Mutating a nanobody against the protease Prp

The target was the ribosomal processing cysteine protease Prp from Oscillospiraceae.

Target sequence: MIRVTAEPGRLTLEGHAGYAPAGQDIVCAAVSALMLALAERMQEKNLVRELIMRPGYMRIAMRGAEKETELVKCGLKQLQRRFPRYVEVKEAGGSFLSMRE

Starting nanobody, numbered sequentially along the chain: QVQLVESGGGLVQAGASLRLSCAASGSFLFRYMGIMGWYRQAPGKQRELVAAIDAGDGRTNYADSVKGRFTISRDRAKNMVYLQMNSLKPEDTAVYYCNFYIDFMGISGESWGQGTQVTVSS

Computed backbone of the complex, before any changes:
Amino acid sequence: MIRVTAEPGRLTLEGHAGYAPAGQDIVCAAVSALMLALAERMQEKNLVRELIMRPGYMRIAMRGAEKETELVKCGLKQLQRRFPRYVEVKEAGGSFLSMRE
Amino acid sequence: QVQLVESGGGLVQAGASLRLSCAASGSFLFRYMGIMGWYRQAPGKQRELVAAIDAGDGRTNYADSVKGRFTISRDRAKNMVYLQMNSLKPEDTAVYYCNFYIDFMGISGESWGQGTQVTVSS
């Protein structure tokens, strides 16, 4: 399963879908395409605070990325609806206290 | 899409040194993840790995035939990858290609440079 945790200004992606063998997993490919598009766009805008990538993991922290992040979350939630055994999207820290420094 | 441009090839005598350079541009991912590498192809032979460096952790690998003579390195700020080639031998004669490979959760990409000729005369 792929787990995406959405927090204010941060997305964390962990795991693998396990939908198909490596190289043929359309669910992994779809999730990673959305996450990579976000990362590239925010890097072009110089709005990336932190980017960590390793096999089966990505964390991106951003400044001022609300619209781009909502688009990506919309796409991820569509994938979760179609592939509920392979993709999970969590909204962590949804309280306004998590938005405070 | 990553674009790669090699430079630094030429004609040298056996025992000499050369430094190849590869300038990377386009997608930013080569700064964070993937493998940057040098391959070579002599006439009539298959392209072979010479040296590679992990963009994430900086770990290096070398072909046995070049170990101890060649060093791969990078300048992350300038988006450059280098191959220092010392103690060159006639058998090192080939076209040298810069390569970038990434596989992130089913999104894979590979880019090749155009190549630079290295000729080592005896």
């Amino acid at each position: 399963m792929i787990r995406v945790t959405a927090e204010p200004g941060r997305l964390t992606l962990e795991g693998h879908a396990g939908y198909a063998p490596a190289g043929q997993d359309i669910v992994c490919a779809a999730v990673s395409a959305l996450m990579l598009a976000l990362a590239e766009r925010m890097q072009e805008k110089n709005l990336v605070r932190e980017l960590i990538m390793r096999p089966g993991y990505m964390r991106i922290a951003m400044r001022g990325a609300e619209k781009e992040t909502e688009l990506v979350k919309c796409g991820l939630k569509q994938l979760q609806r179609r592939f509920p055994r392979y993709v999970e999207v969590k909204e962590a820290g949804g309280s306004f206290l998590s938005m405070r420094e | 899409q990553v674009q790669l441009v090699e430079s630094g090839g030429g004609l040298v005598q056996a025992g000499a040194s050369l430094r190849l350079s590869c300038a990377a541009s386009g997608s930013f991912l080569f700064r964070y993840m993937g493998i940057m590498g040098w391959y070579r192809q002599a006439p009539g032979k298959q392209r072979e790995l010479v040296a590679a460096i992990d963009a994430g952790d900086g770990r290096t690998n070398y072909a046995d035939s070049v170990k101890g003579r060649f060093t791969i390195s990078r300048d992350r700020a300038k988006n450059m990858v280098y191959l220092q080639m010392n103690s060159l031998k006639p058998e090192d004669t080939a076209v040298y290609y810069c390569n970038f490979y990434i596989d992130f959760m089913g999104i894979s990409g590979e880019s090749w440079g155009q190549g630079t000729q290295v000729t080592v005369s005896s």

All structures and binding effects reported here were computed, not measured.

The first round put leucine in place of the binder's Met105, and predicted binding held. In CDR3, methionine had touched the target's Ile2, Leu13, His16 and Cys28 and hydrogen-bonded to Ala29 and Ser32. Leucine kept Leu13 and Cys28 and reached Val31, but lost those bonds. A new backbone bond from binder Gly106 to target Gly23 may have compensated. The starting design remained the template, the best design so far.

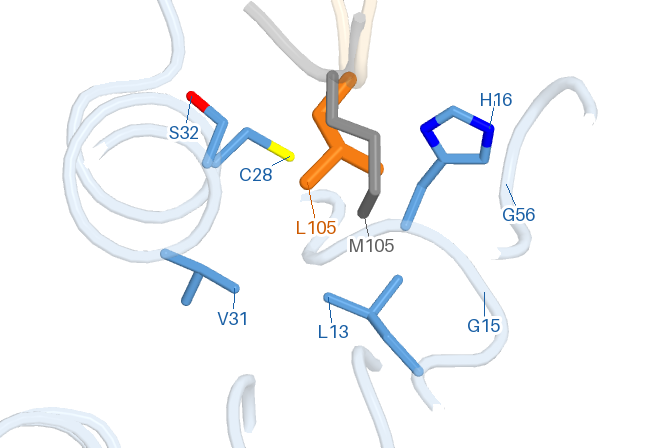
Leucine in place of Met105 near target Leu13, Cys28 and Ser32, with the old side chain gray, the new one orange and target residues blue. The close-ups each come from a single predicted structure, whose polar contacts are dashed; the discussion ignores those that don't recur across predictions.

The predicted effect of isoleucine in place of binder Phe104 was detrimental. The ring had lain against the target's Ser32, Leu36, Met53, Tyr57 and Met58, and the variant could not be placed reliably. A smaller, branched side chain probably could not fill this largely hydrophobic site.

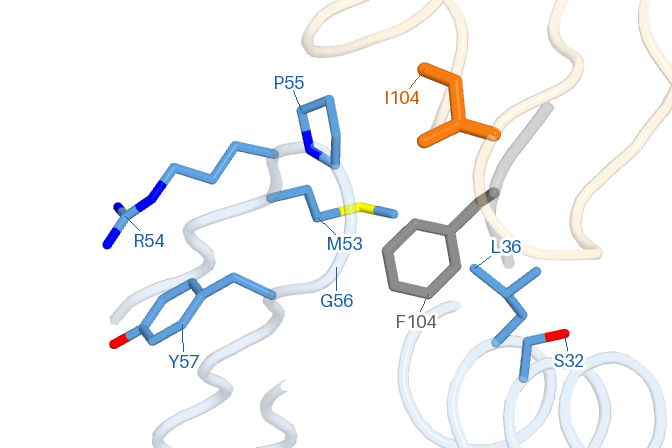
Isoleucine in place of Phe104, laid onto the template's pose near target Leu36, Met53 and Tyr57.

With phenylalanine in place of Met33, the nanobody was predicted to be a superior binder. Both CDR1 side chains met the target's Met53, Arg54 and Pro55, so a rigid ring may simply have covered that surface better. This became the template.

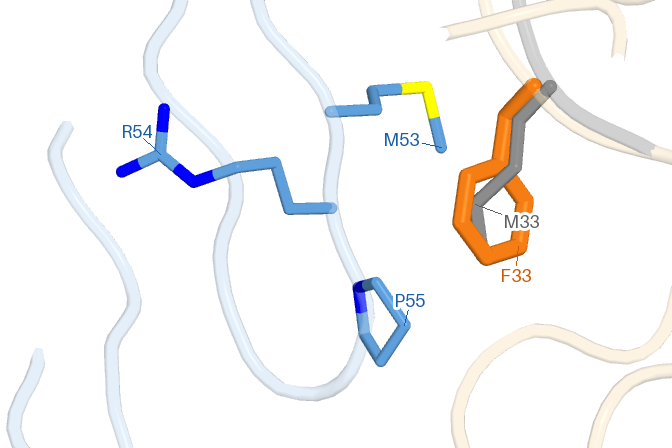
Phenylalanine in place of Met33 beside target Met53, Arg54 and Pro55.

Glutamate in place of binder Leu29 strongly disfavored modelled binding. Leucine had rested against the target's helical Leu36, and no dependable complex emerged without it. Burying a charge against a nonpolar neighbor was the likely cost.

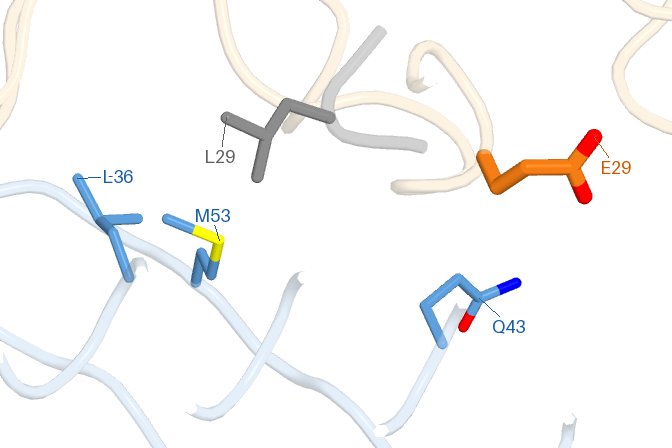
Glutamate in place of Leu29, laid onto the template's pose near target Leu36, Gln43 and Met53.

Next came leucine in place of binder Ser27, and predicted binding worsened sharply. The serine in CDR1 had hydrogen-bonded to the target's Glu40, which a leucine side chain cannot do. That loss, or the added bulk, may explain why the variant's position was uncertain.

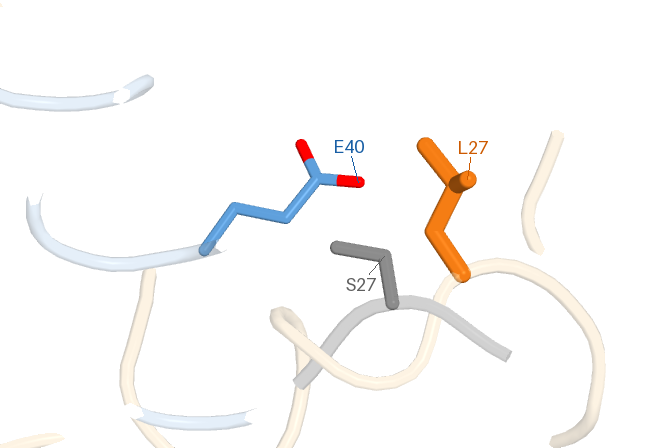
Leucine in place of Ser27 near target Glu40.

The computed effect of aspartate in place of Phe104, tyrosine in place of Met105 and serine in place of Gly106 was severely detrimental. No credible arrangement was found. Binder Gly106 had only grazed the target's Ala29, whereas the other two had made extensive nonpolar contacts. Charge at 104 was a plausible culprit, though no mutation was isolated.

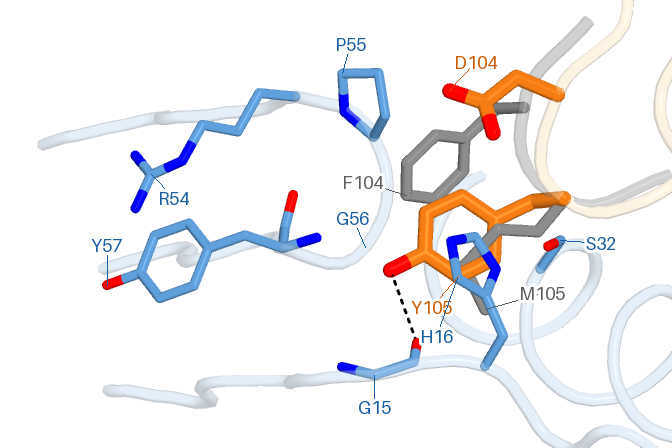
Aspartate in place of Phe104 and tyrosine in place of Met105 near target His16, Ser32 and Tyr57.

With phenylalanine in place of Ile107, the model gave an equivalent binder. Isoleucine had lain along the target's helix at Ala29, Ser32, Ala33 and Leu36. The ring kept only Leu36, and binder Phe104 lost its backbone bond to target Ser32. The contacts did not explain why this cost so little. The template was unchanged.

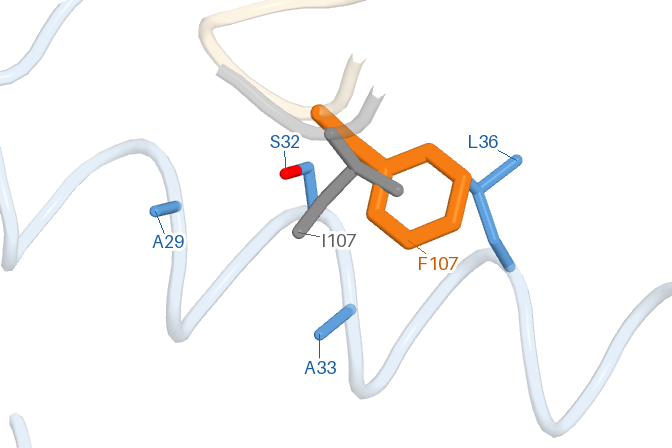
Phenylalanine in place of Ile107 beside target Ala29, Ser32, Ala33 and Leu36.

Serine in place of binder Gly56, with tryptophan in place of Phe104, favored predicted binding. The CDR2 serine brushed the target's Met53, where glycine had made no lasting contact. The larger tryptophan reached target Leu13 and Met35 and hydrogen-bonded to the backbone of Arg54 and Tyr57, although binder residues 105 and 107 lost some contacts. Tryptophan plausibly contributed more, but neither was tested alone. Both entered the template.

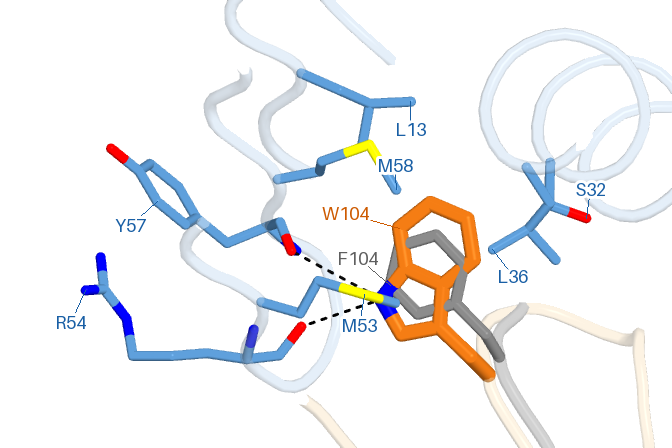
Tryptophan in place of Phe104 among target Leu13, Leu36, Arg54 and Tyr57.

The following round put leucine in place of binder Phe33, and predicted binding worsened. Leucine kept the target's Met53 but lost Arg54 and Pro55, suggesting it was too short for this patch. Binder Ser27 also lost its bond to target Glu40, and binder Trp104 no longer reached target Leu13 or Met35.

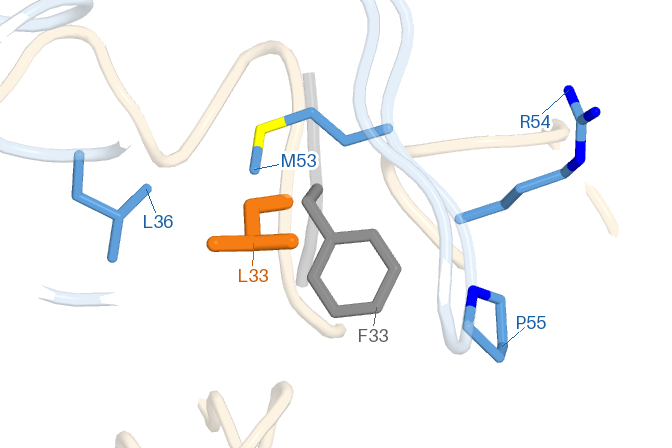
Leucine in place of Phe33 near target Met53, Arg54 and Pro55.

The modelled effect of arginine in place of binder Ser56, with phenylalanine in place of Trp104, was highly detrimental. The variant had no trustworthy placement. Phenylalanine had served at 104 before, so suspicion fell on the long, charged arginine, at a position close to the target's Met53.

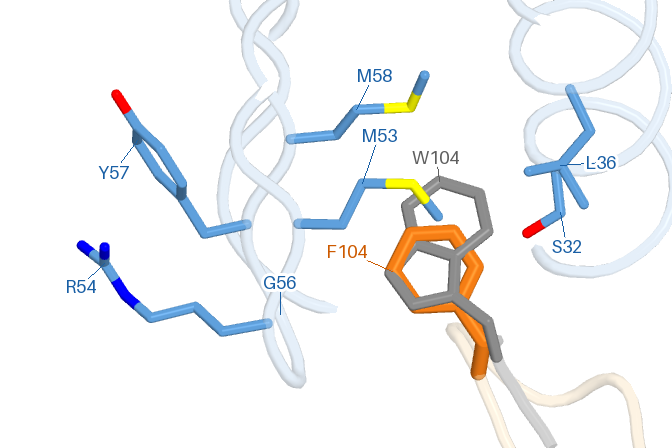
Phenylalanine in place of Trp104 near target Leu36, Met53 and Tyr57.

With aspartate in place of both Tyr32 and Ser56, the nanobody was predicted to be a far inferior binder. Its CDR1 tyrosine had hydrogen-bonded to the target's Gln43 and covered Leu51 and Met53. No convincing complex remained, perhaps because the ring was gone, perhaps because charges now faced nonpolar surface.

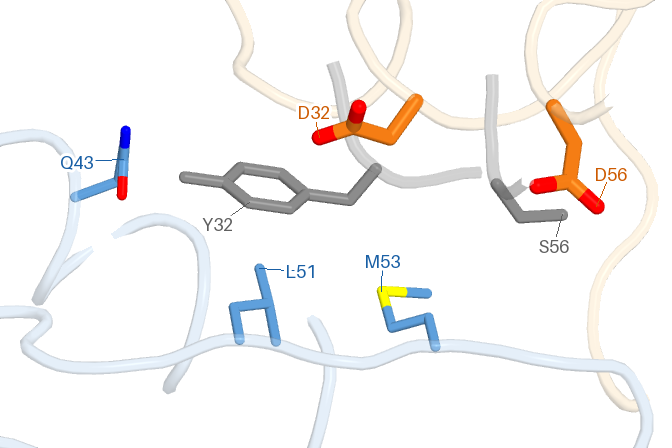
Aspartate in place of Tyr32 and Ser56 near target Gln43, Leu51 and Met53.

Phenylalanine in place of binder Ile102 favored computed binding. Isoleucine had made no persistent contact, and the ring only skimmed the target's Leu36, so the benefit may have come from a resettling of CDR3. Binder Trp104 gained contact with target Tyr57 and a backbone bond to Ser32, while binder Met105 lost its own such bond. Binder Ile107 regained target Ala29. This became the template.

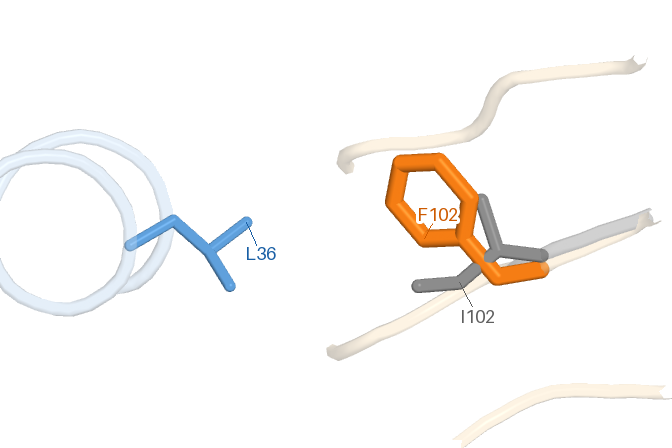
Phenylalanine in place of Ile102 near target Leu36.

Then came glutamine in place of binder Trp104, and predicted binding worsened greatly. Tryptophan had filled the space among the target's Leu13, Met35, Leu36, Met53, Tyr57 and Met58, and the variant could not be positioned with confidence. Glutamine can donate hydrogen bonds too, so the missing aromatic bulk probably mattered most.

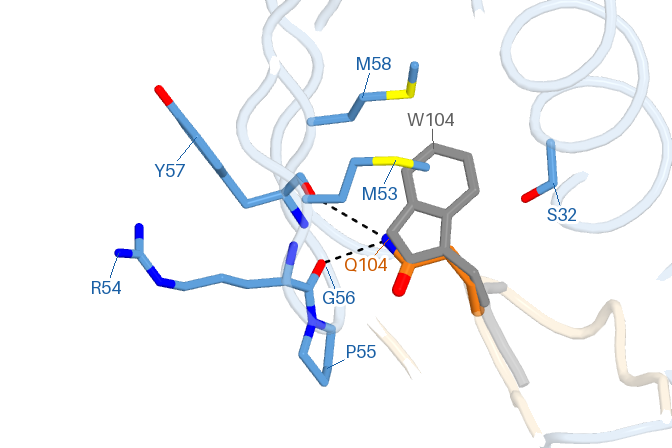
Glutamine in place of Trp104 near target Ser32, Met53, Tyr57 and Met58.

The predicted effect of glutamine in place of Phe33, with leucine in place of Ile107, was detrimental. The polar glutamine only grazed the target's Met53, giving up Arg54 and Pro55, while leucine kept Ala29, Ser32 and Ala33 but lost Leu36. Contacts also shifted at binder residues 28, 104 and 105. The loss at 33 echoed the earlier leucine result, though either mutation could have contributed.

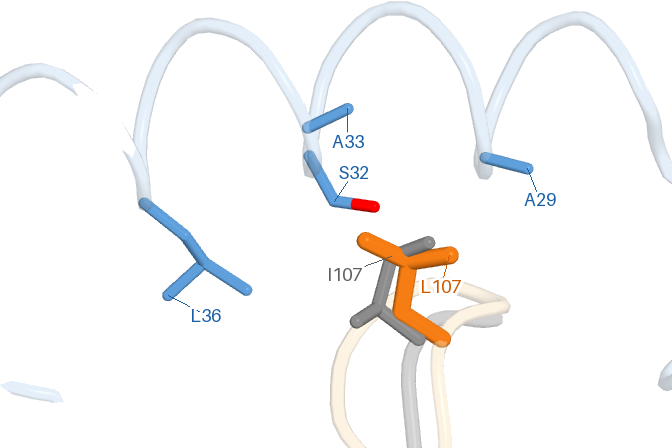
Leucine in place of Ile107 beside target Ala29, Ser32, Ala33 and Leu36.

With phenylalanine in place of Trp104, leucine in place of Met105 and aspartate in place of Glu110, the model gave a superior binder. Phenylalanine gave up the bonds to the target's Arg54 and Tyr57 but kept the bond to Ser32 and contact with Leu36, Met53, Tyr57 and Met58. Leucine traded target Ile2 and Gly56 for Cys28, Ser32 and a backbone bond to Ala29. Neither acid at binder position 110 engaged the target steadily. Leucine alone had been neutral earlier, so the gain may have depended on the combination or on intervening changes. All three entered the template.

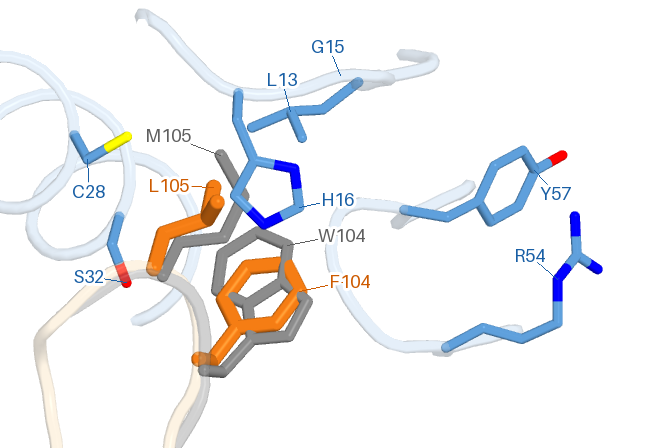
Phenylalanine in place of Trp104 and leucine in place of Met105 near target Leu13, Cys28, Ser32 and Tyr57.

Threonine in place of binder Ile35 disfavored predicted binding. Neither CDR1 residue made steady contact with the target, so the interface offered no explanation. Isoleucine may have supported the nanobody's own loops. The template was kept.

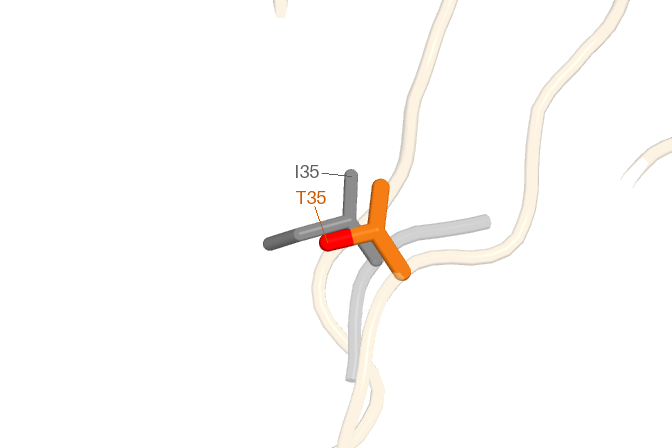
Threonine in place of Ile35, with no target residue close enough to be drawn.

The best design carried Phe33, Ser56, Phe102, Leu105 and Asp110, with position 104 back at phenylalanine. It was predicted to bind far better than the start, through a confidently modelled interface.

Final sequence: QVQLVESGGGLVQAGASLRLSCAASGSFLFRYFGIMGWYRQAPGKQRELVAAIDASDGRTNYADSVKGRFTISRDRAKNMVYLQMNSLKPEDTAVYYCNFYFDFLGISGDSWGQGTQVTVSS

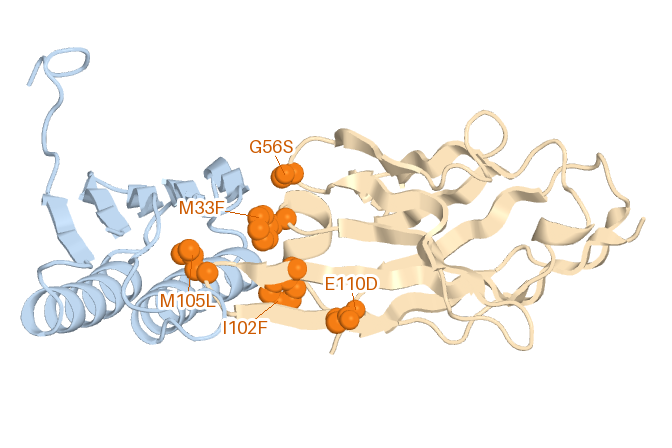
The final complex, with the target pale blue, the binder pale orange and side chains differing from the start as orange spheres.

Overall, the predictions favored a largely hydrophobic interface carried by CDR3 and CDR1. In CDR3, they called for phenylalanine or tryptophan at 104 against the target's Leu36, Met53, Tyr57 and Met58. They favored leucine or methionine at 105 near target Leu13 and Cys28, a hydrophobic residue at 107 along the helix, and phenylalanine at 102. Backbone hydrogen bonds to target Ala29 and Ser32 accompanied this packing.

In CDR1, the preferred side chains were phenylalanine at 33 over the target's Met53, Arg54 and Pro55, tyrosine at 32 by Gln43 and Leu51, and a nonpolar leucine at 29. Binder Phe28 lay against target Ala39, Glu40, Gln43 and Leu51 but was never varied. The predictions argued against nonaromatic residues at binder position 104, shorter or polar ones at 33, charge at 29, and replacing Ser27 with leucine or Ile35 with threonine. Charges at 32 and 56 also looked unfavorable, though they were tried only alongside other mutations.